# Side-chain swaps in a nanobody against a Dyadobacter acyl carrier protein phosphodiesterase

The target was the acyl carrier protein phosphodiesterase from Dyadobacter.

Target sequence, possibly one domain of the protein: MNFLAHLLLSGDNERVILGNYAGDFIKGRLTVERTVNWDQDYLLGLRLHRYIDSFTDAHPAVREAKKMVSRLFGKLSGIIIDIYFDYFLAKHFFEISGQDLTFYAQQMYGVIERNENFLPAEMKPMLRSMIRQDWLAGYATFEGIDLTFQRMSGRASYLEPIRYAGLELRENELFYEKCFLQFYPQLSLAADNFIRTGHS

Starting nanobody, numbered sequentially along the chain: QVQLVESGGGMVQPGGSLRLSCAASGFTISNYFMSWVRRAPGKGPEWVSYISGKIGFIIYADSVKGRFTISRDNAKNTLYLQMNSLKPEDTALYYCARVRFVPGRNNIYWGQGTQVTVSS

A model of the two together, with the target as the first chain:
Amino acid sequence: MNFLAHLLLSGDNERVILGNYAGDFIKGRLTVERTVNWDQDYLLGLRLHRYIDSFTDAHPAVREAKKMVSRLFGKLSGIIIDIYFDYFLAKHFFEISGQDLTFYAQQMYGVIERNENFLPAEMKPMLRSMIRQDWLAGYATFEGIDLTFQRMSGRASYLEPIRYAGLELRENELFYEKCFLQFYPQLSLAADNFIRTGHS
Amino acid sequence: QVQLVESGGGMVQPGGSLRLSCAASGFTISNYFMSWVRRAPGKGPEWVSYISGKIGFIIYADSVKGRFTISRDNAKNTLYLQMNSLKPEDTALYYCARVRFVPGRNNIYWGQGTQVTVSS
């Protein structure tokens, strides 16, 4: 899953939201020794991020979606499916969350800005671009998804092929939507249980 | 005020059929994930089926695939569950639910349930 899903799946605790948002940028094991003085809700958010990714990668519906994409994009299928699924989350956002996507996006930008001191320094330019360009609301349209793939394709030469991945989404939208709708309810319940219990 | 009122439960022999109804008020069912959930005696809740909002995408639990059909009538704001080829293990209290998939919030709004009993 990408930024929108990680934010929504964190619930309402701002520090859990921040940990989940930052999760891809915090490297290495989260050992007791390393994390003993960390904010415990922020740490829960980091662990939740890794749990969501592990649950997603193991799910049969996600594996089916990755098989379809990998015919065209090979090992890039995971990156691509994460963006496709944030598109479907954004497309169905009101029926999933009961919230307006545009309003939710502005609330989340506010939460992240209030807690910016928890972020690695390299994330701060990305946060400014995310807010200025409204990335979270942009996931709801094919145009916004194409822009997302364009931005990511420029980060490294091996990512260049993903620039065109929005075409496959449009060609096979119903297939990927079925995979998302089979998967996301189970992910949401698993994330809720993880937060309540502090682990899987 | 959000309300969900289930009806159509009862006693039936194995192999029989029942049709459950859920009359919704205070919201438009086609804007939400709607679900049937059942609770058998001594067991926790089991999701039976989902229907997504505007596109009407349907998912069934493996235990009911091919026997149960979820549907809705948007003009009547009513959800249905057609249950065919009923088995004793289908005996449960059946709930209609409006579902949100957001951790930590009231992510399920339940009706009061309708009893289904399948026995010889």

All structures and binding outcomes here were predicted by computer, and none was measured in an experiment.

Trial 1. Y50->F + F57->L changed two aromatic residues in the binder's CDR2 loop. Y50 had only grazed target P185 and L189, while F57 lay against target K178, L181 and Q182. The pair ranked lower than the start, which remained the working design. F50 settled onto P185 and binder S52 gained a hydrogen bond to target E95, but L57 reached only L181. The smaller leucine probably covered too little of the target helix, although the two swaps were not tested separately.

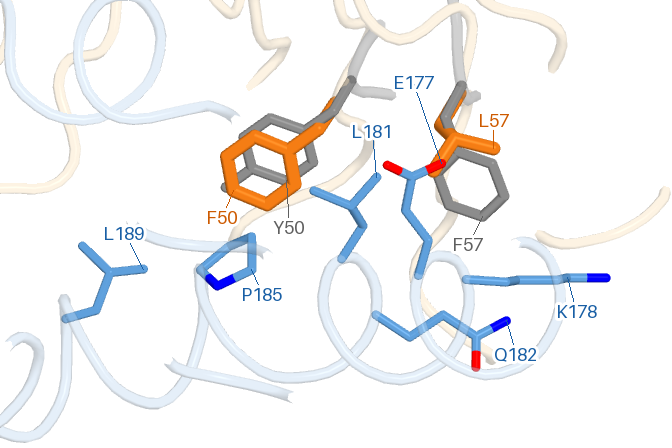
Y50->F + F57->L near target K178, L181, Q182 and P185, with old side chains in gray, new ones in orange and target residues in blue. Only one of the repeated predictions is pictured each time, with dashes for its possible hydrogen bonds; the discussion ignores those that don't recur across predictions.

Trial 2. F33->L replaced a CDR1 ring that rested on target E95, I96 and L181. This single swap was predicted to weaken binding greatly. The variant could not be placed reliably on the target, so its contacts were unknown. Since leucine is also hydrophobic, the size and flat shape of the ring probably mattered, letting it bridge two separate stretches of the target chain.

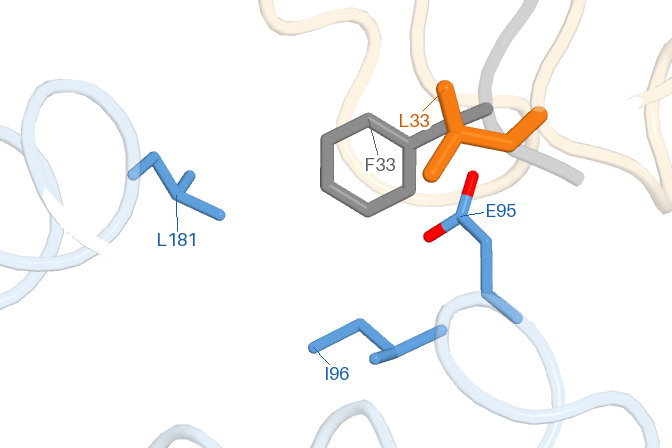
F33->L beside target E95, I96 and L181.

Trial 3. Y50->A + F101->R altered the binder's CDR2 and CDR3. Y50 had brushed target P185 and L189. F101 had packed against target Y184, P185 and S188, and its backbone had hydrogen-bonded to S188 and to the backbone of target I96. The variant ranked far lower, and no dependable model of its complex emerged. A charged arginine plausibly suited the largely nonpolar patch poorly, but removing the ring at position 50 may also have contributed.

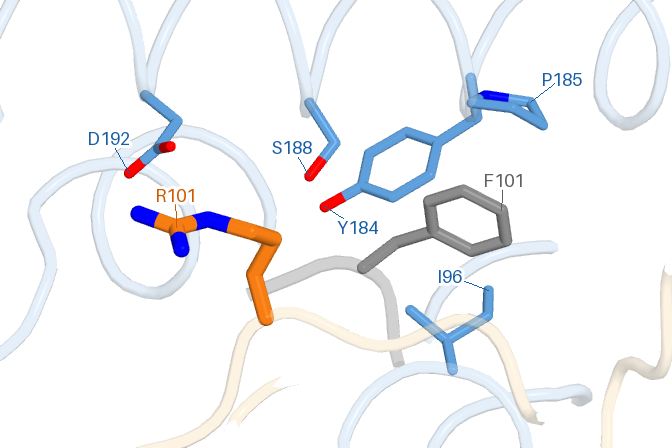
F101->R, laid onto the earlier design's pose, near target I96, Y184, P185 and S188.

Trial 4. F33->E + R105->P changed the binder's ring against target E95, I96 and L181, along with a CDR3 arginine that had no lasting target contact. Predicted binding weakened sharply, and the binder's position became uncertain. Glutamate would have put a negative charge beside E95 and two hydrophobic side chains, a likely mismatch. Proline could also have distorted CDR3 by restricting its backbone.

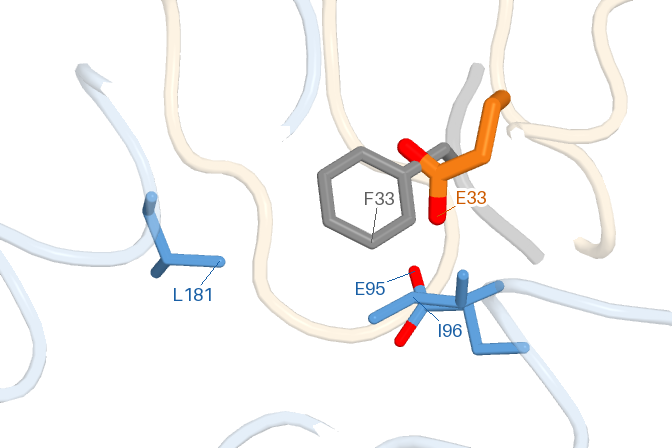
F33->E with target E95, I96 and L181.

Trial 5. F101->Y added a hydroxyl to the binder's ring that sat on target Y184, P185 and S188, at a position also bonded through its backbone to target I96. The design ranked far lower, with no trustworthy bound arrangement to inspect. The site may have lacked room at the ring's tip, or it may have buried the hydroxyl without offering a hydrogen-bond partner. A swap that looks conservative can be costly in a snug site.

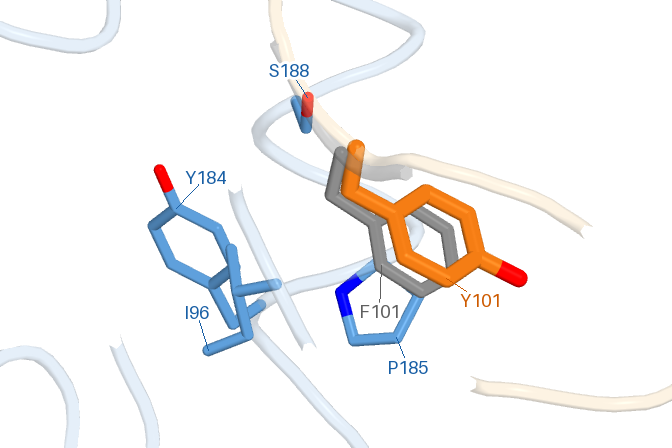
F101->Y among target I96, Y184, P185 and S188.

Trial 6. V102->L + G104->N enlarged two CDR3 residues. V102 had touched target L8 and S97, and the backbone of G104 had hydrogen-bonded to target D192. Together the swaps were predicted to weaken binding severely, and the complex could not be modelled with confidence. Leucine may have crowded a space that fitted valine, or the loop may have needed a backbone shape that glycine adopts most easily.

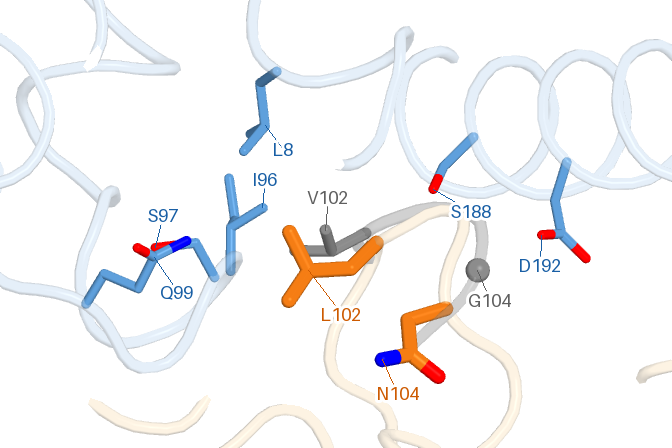
V102->L + G104->N near target L8, S97 and D192.

Trial 7. N31->S shortened a CDR1 side chain that made only glancing contact with target E95. The variant ranked far higher and became the working design. S31 lightly touched target F94 and E95, and binder K54 now packed against target H92. A smaller residue at the edge may have let the neighboring loops settle better, but these modest contact changes did not explain so large a gain.

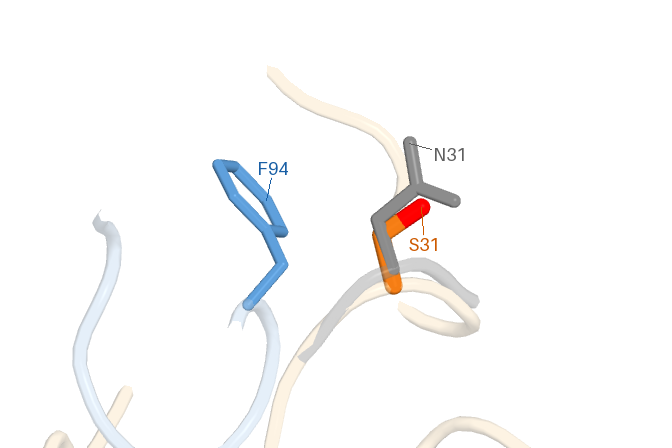
N31->S next to target F94.

Trial 8. F57->Y, made with S31 now in place, added a hydroxyl to the CDR2 ring lying across target K178, L181 and Q182. It ranked lower than the working design. Y57 kept K178 and L181 but lost Q182, while binder I55 picked up target H92. The more polar ring probably sat differently on the helix, and the new contact elsewhere apparently did not make up for that.

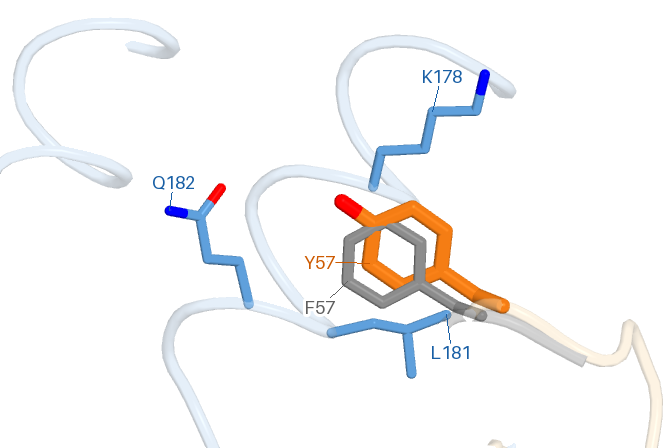
F57->Y against target K178, L181 and Q182.

Trial 9. G53->K + R100->M changed a CDR2 glycine whose backbone hydrogen-bonded to target E95 and a CDR3 arginine that leaned on target S97 and G98. The prediction was for much weaker binding, with no reliable placement of the binder. Having no side chain, glycine lets a backbone approach closely, so lysine may have obstructed the fit near E95. The methionine's share in the result could not be separated.

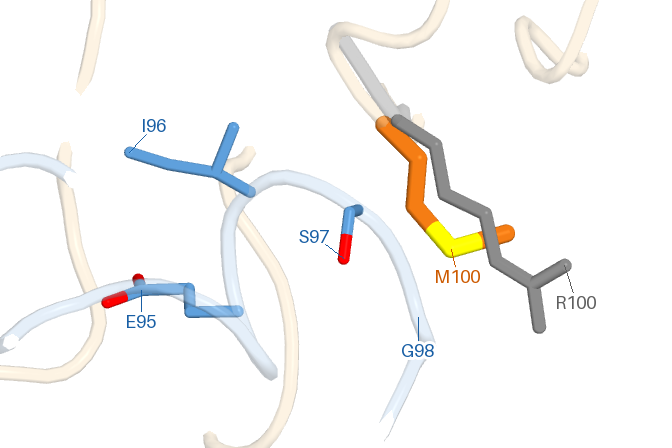
R100->M near target E95, I96, S97 and G98.

Trial 10. K54->N + F57->W both fell in CDR2. K54 had packed against target H92 and bonded through its backbone to target E95, while F57 covered target K178, L181 and Q182. This combination ranked lower. N54 kept the backbone bond but lost H92. W57 held K178 and L181 and gave up Q182 for packing and a hydrogen bond with target E177. Among other shifts, binder I55 moved from E177 to H92, and binder Y32 lost target F94. The bulky tryptophan, the shorter asparagine or both had probably nudged the loops into a poorer fit.

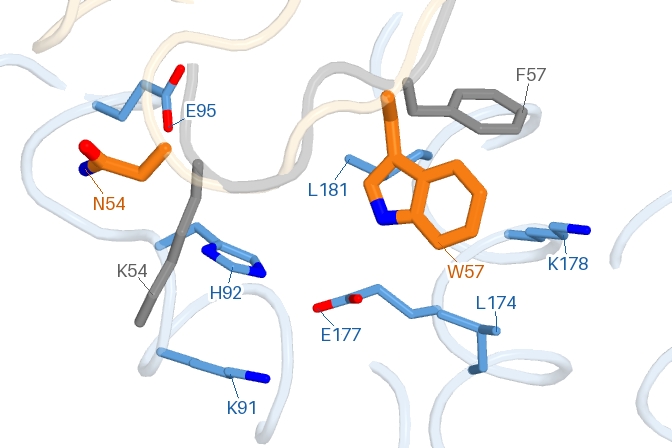
K54->N + F57->W with target H92, E95, E177, K178 and L181.

Trial 11. R100->L + F101->L put two leucines into CDR3. R100 had contacted target S97 and G98, and F101 had rested on target Y184, P185 and S188. The pair was predicted to strengthen binding and joined S31 in the working design. L100 touched only S97. L101 kept the backbone bond to target I96 and packed against I96, Y184 and P185, while its other backbone bond moved from S188 to Y184. Leucine's branched, nonpolar side chain plausibly suited this patch, and shedding the long, charged arginine may have helped, but neither swap could be credited alone.

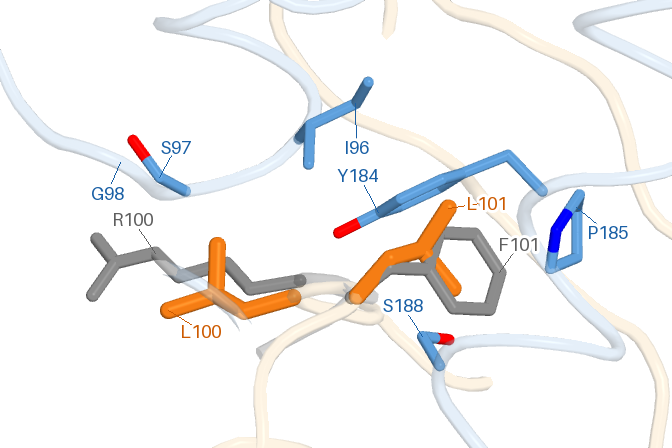
R100->L + F101->L beside target I96, S97, G98, Y184, P185 and S188.

Trial 12. F57->L + P103->G replaced the CDR2 ring on target K178, L181 and Q182 and a CDR3 proline nestled among target L9, A191, D192 and I195. The result ranked far lower than the working design, and its contacts could not be established. Glycine would have removed both proline's nonpolar surface and its stiffening of the loop. That probably added to any cost of L57, which had also appeared in trial 1.

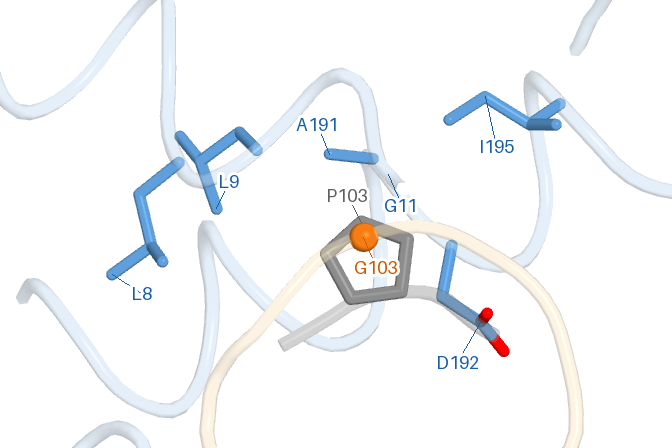
P103->G among target L9, A191, D192 and I195.

Trial 13. L101->F + R105->K restored the original CDR3 ring and exchanged one basic residue for another. L101 had packed against target I96, Y184 and P185, whereas R105 had no consistent partner. The ranking was essentially unchanged, and the working design kept L101 and R105. F101 recovered its earlier contacts, and K105 likewise found no steady partner. Binder K54 and L100 gained packing with target K91 and G98, respectively, and the backbone of binder V102 bonded to target S188. Position 101 thus seemed to accept either hydrophobic residue. This hinted that L100 mattered in trial 11, though the accompanying lysine left that unproven.

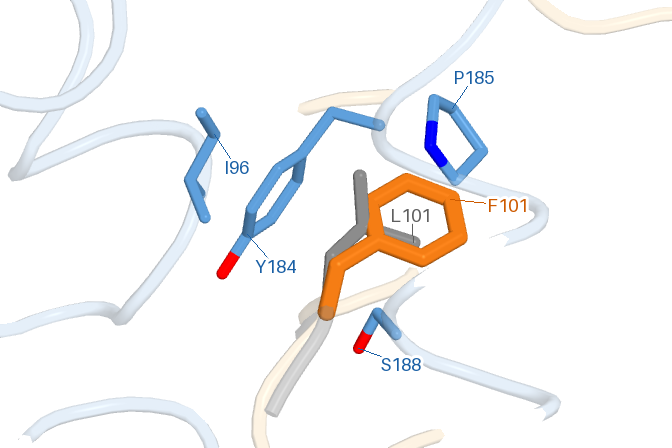
L101->F with target I96, Y184, P185 and S188.

Trial 14. G53->R placed a long side chain on the CDR2 residue whose backbone bonded to target E95. The swap was predicted to weaken binding by a wide margin. R53 kept that bond, but neighboring K54 lost its hydrogen bonds to E95 and to the backbone of target K91. Binder L101 and V102 gained backbone bonds to target S188. Bulk at position 53 probably disturbed the seating of CDR2, an explanation that also fitted the lysine in trial 9.

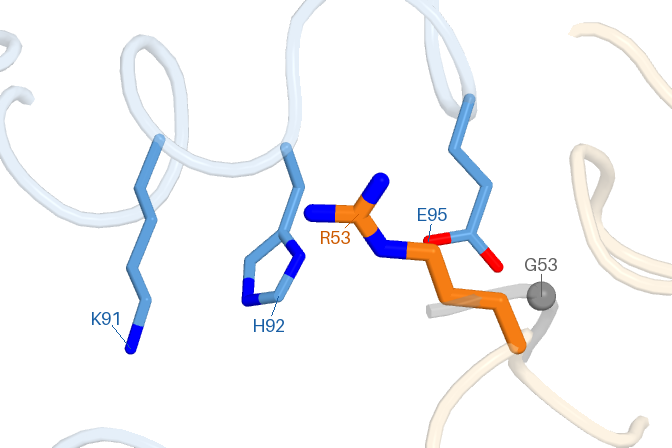
G53->R near target K91, H92 and E95.

Trial 15. K54->L + F57->Y changed two CDR2 residues. K54 had packed against target H92 and hydrogen-bonded to the backbone of target K91, with its own backbone bonded to target E95. F57 had spanned target K178, L181 and Q182. The variant ranked about level with the working design, so neither swap was kept. L54 lay against K91 and H92 and retained the E95 bond, while Y57 touched K178 and L181 and hydrogen-bonded to Q182. Tyrosine may have been tolerated here because it engaged Q182, unlike in trial 8, or leucine may have offset its cost.

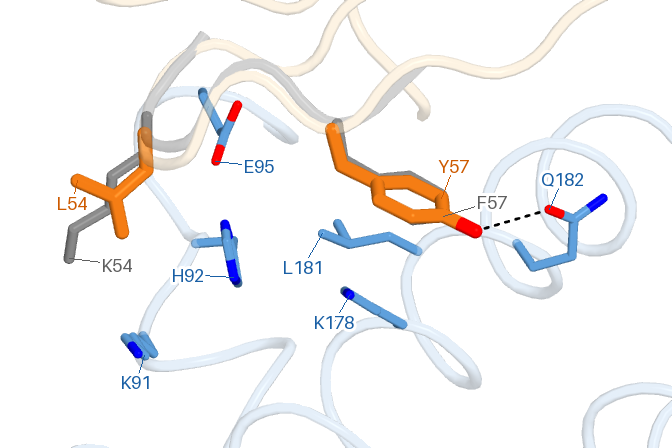
K54->L + F57->Y beside target K91, H92, E95, K178, L181 and Q182.

The best design overall came from trial 11 and carried N31->S + R100->L + F101->L. It ranked far higher than the start, and its interface was modelled with confidence.

Final sequence: QVQLVESGGGMVQPGGSLRLSCAASGFTISSYFMSWVRRAPGKGPEWVSYISGKIGFIIYADSVKGRFTISRDNAKNTLYLQMNSLKPEDTALYYCARVLLVPGRNNIYWGQGTQVTVSS

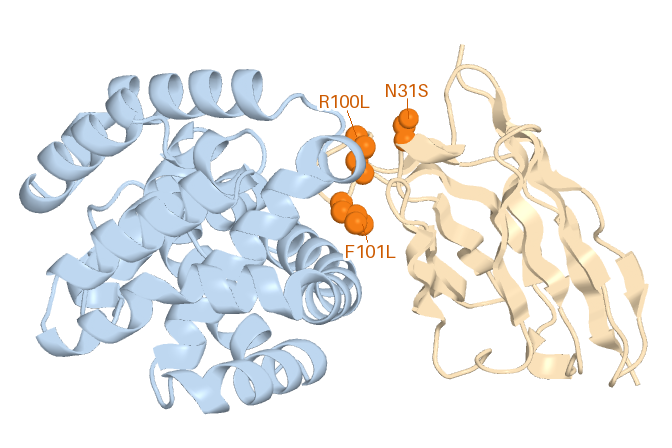
The whole final complex, with the target in pale blue, the binder in pale orange and the side chains from N31->S + R100->L + F101->L as orange spheres.

Against this target, the predictions favored a CDR3 with closely fitted nonpolar side chains. That meant leucine or phenylalanine at binder position 101, packed against target Y184 and P185 and backbone-bonded to target I96. The best design also kept V102 against target L8, P103 against target L9 and I195, and G104 bonded to target D192, although these three were changed only in paired swaps.

In the other loops, the predictions favored phenylalanine at binder position 33 over target E95 and I96, glycine at 53, and an aromatic ring at 57 that reached target Q182 as well as K178 and L181. Phenylalanine did this most dependably. Serine was strongly preferred to asparagine at 31, and leucine at 100 was favored as part of a pair. The clearest swaps to avoid were leucine at 33, arginine at 53 and tyrosine at 101. Paired swaps also cautioned against charge at 33 or 101, lysine at 53, leucine or tryptophan at 57, and enlarging or loosening the CDR3 stretch from 102 to 104.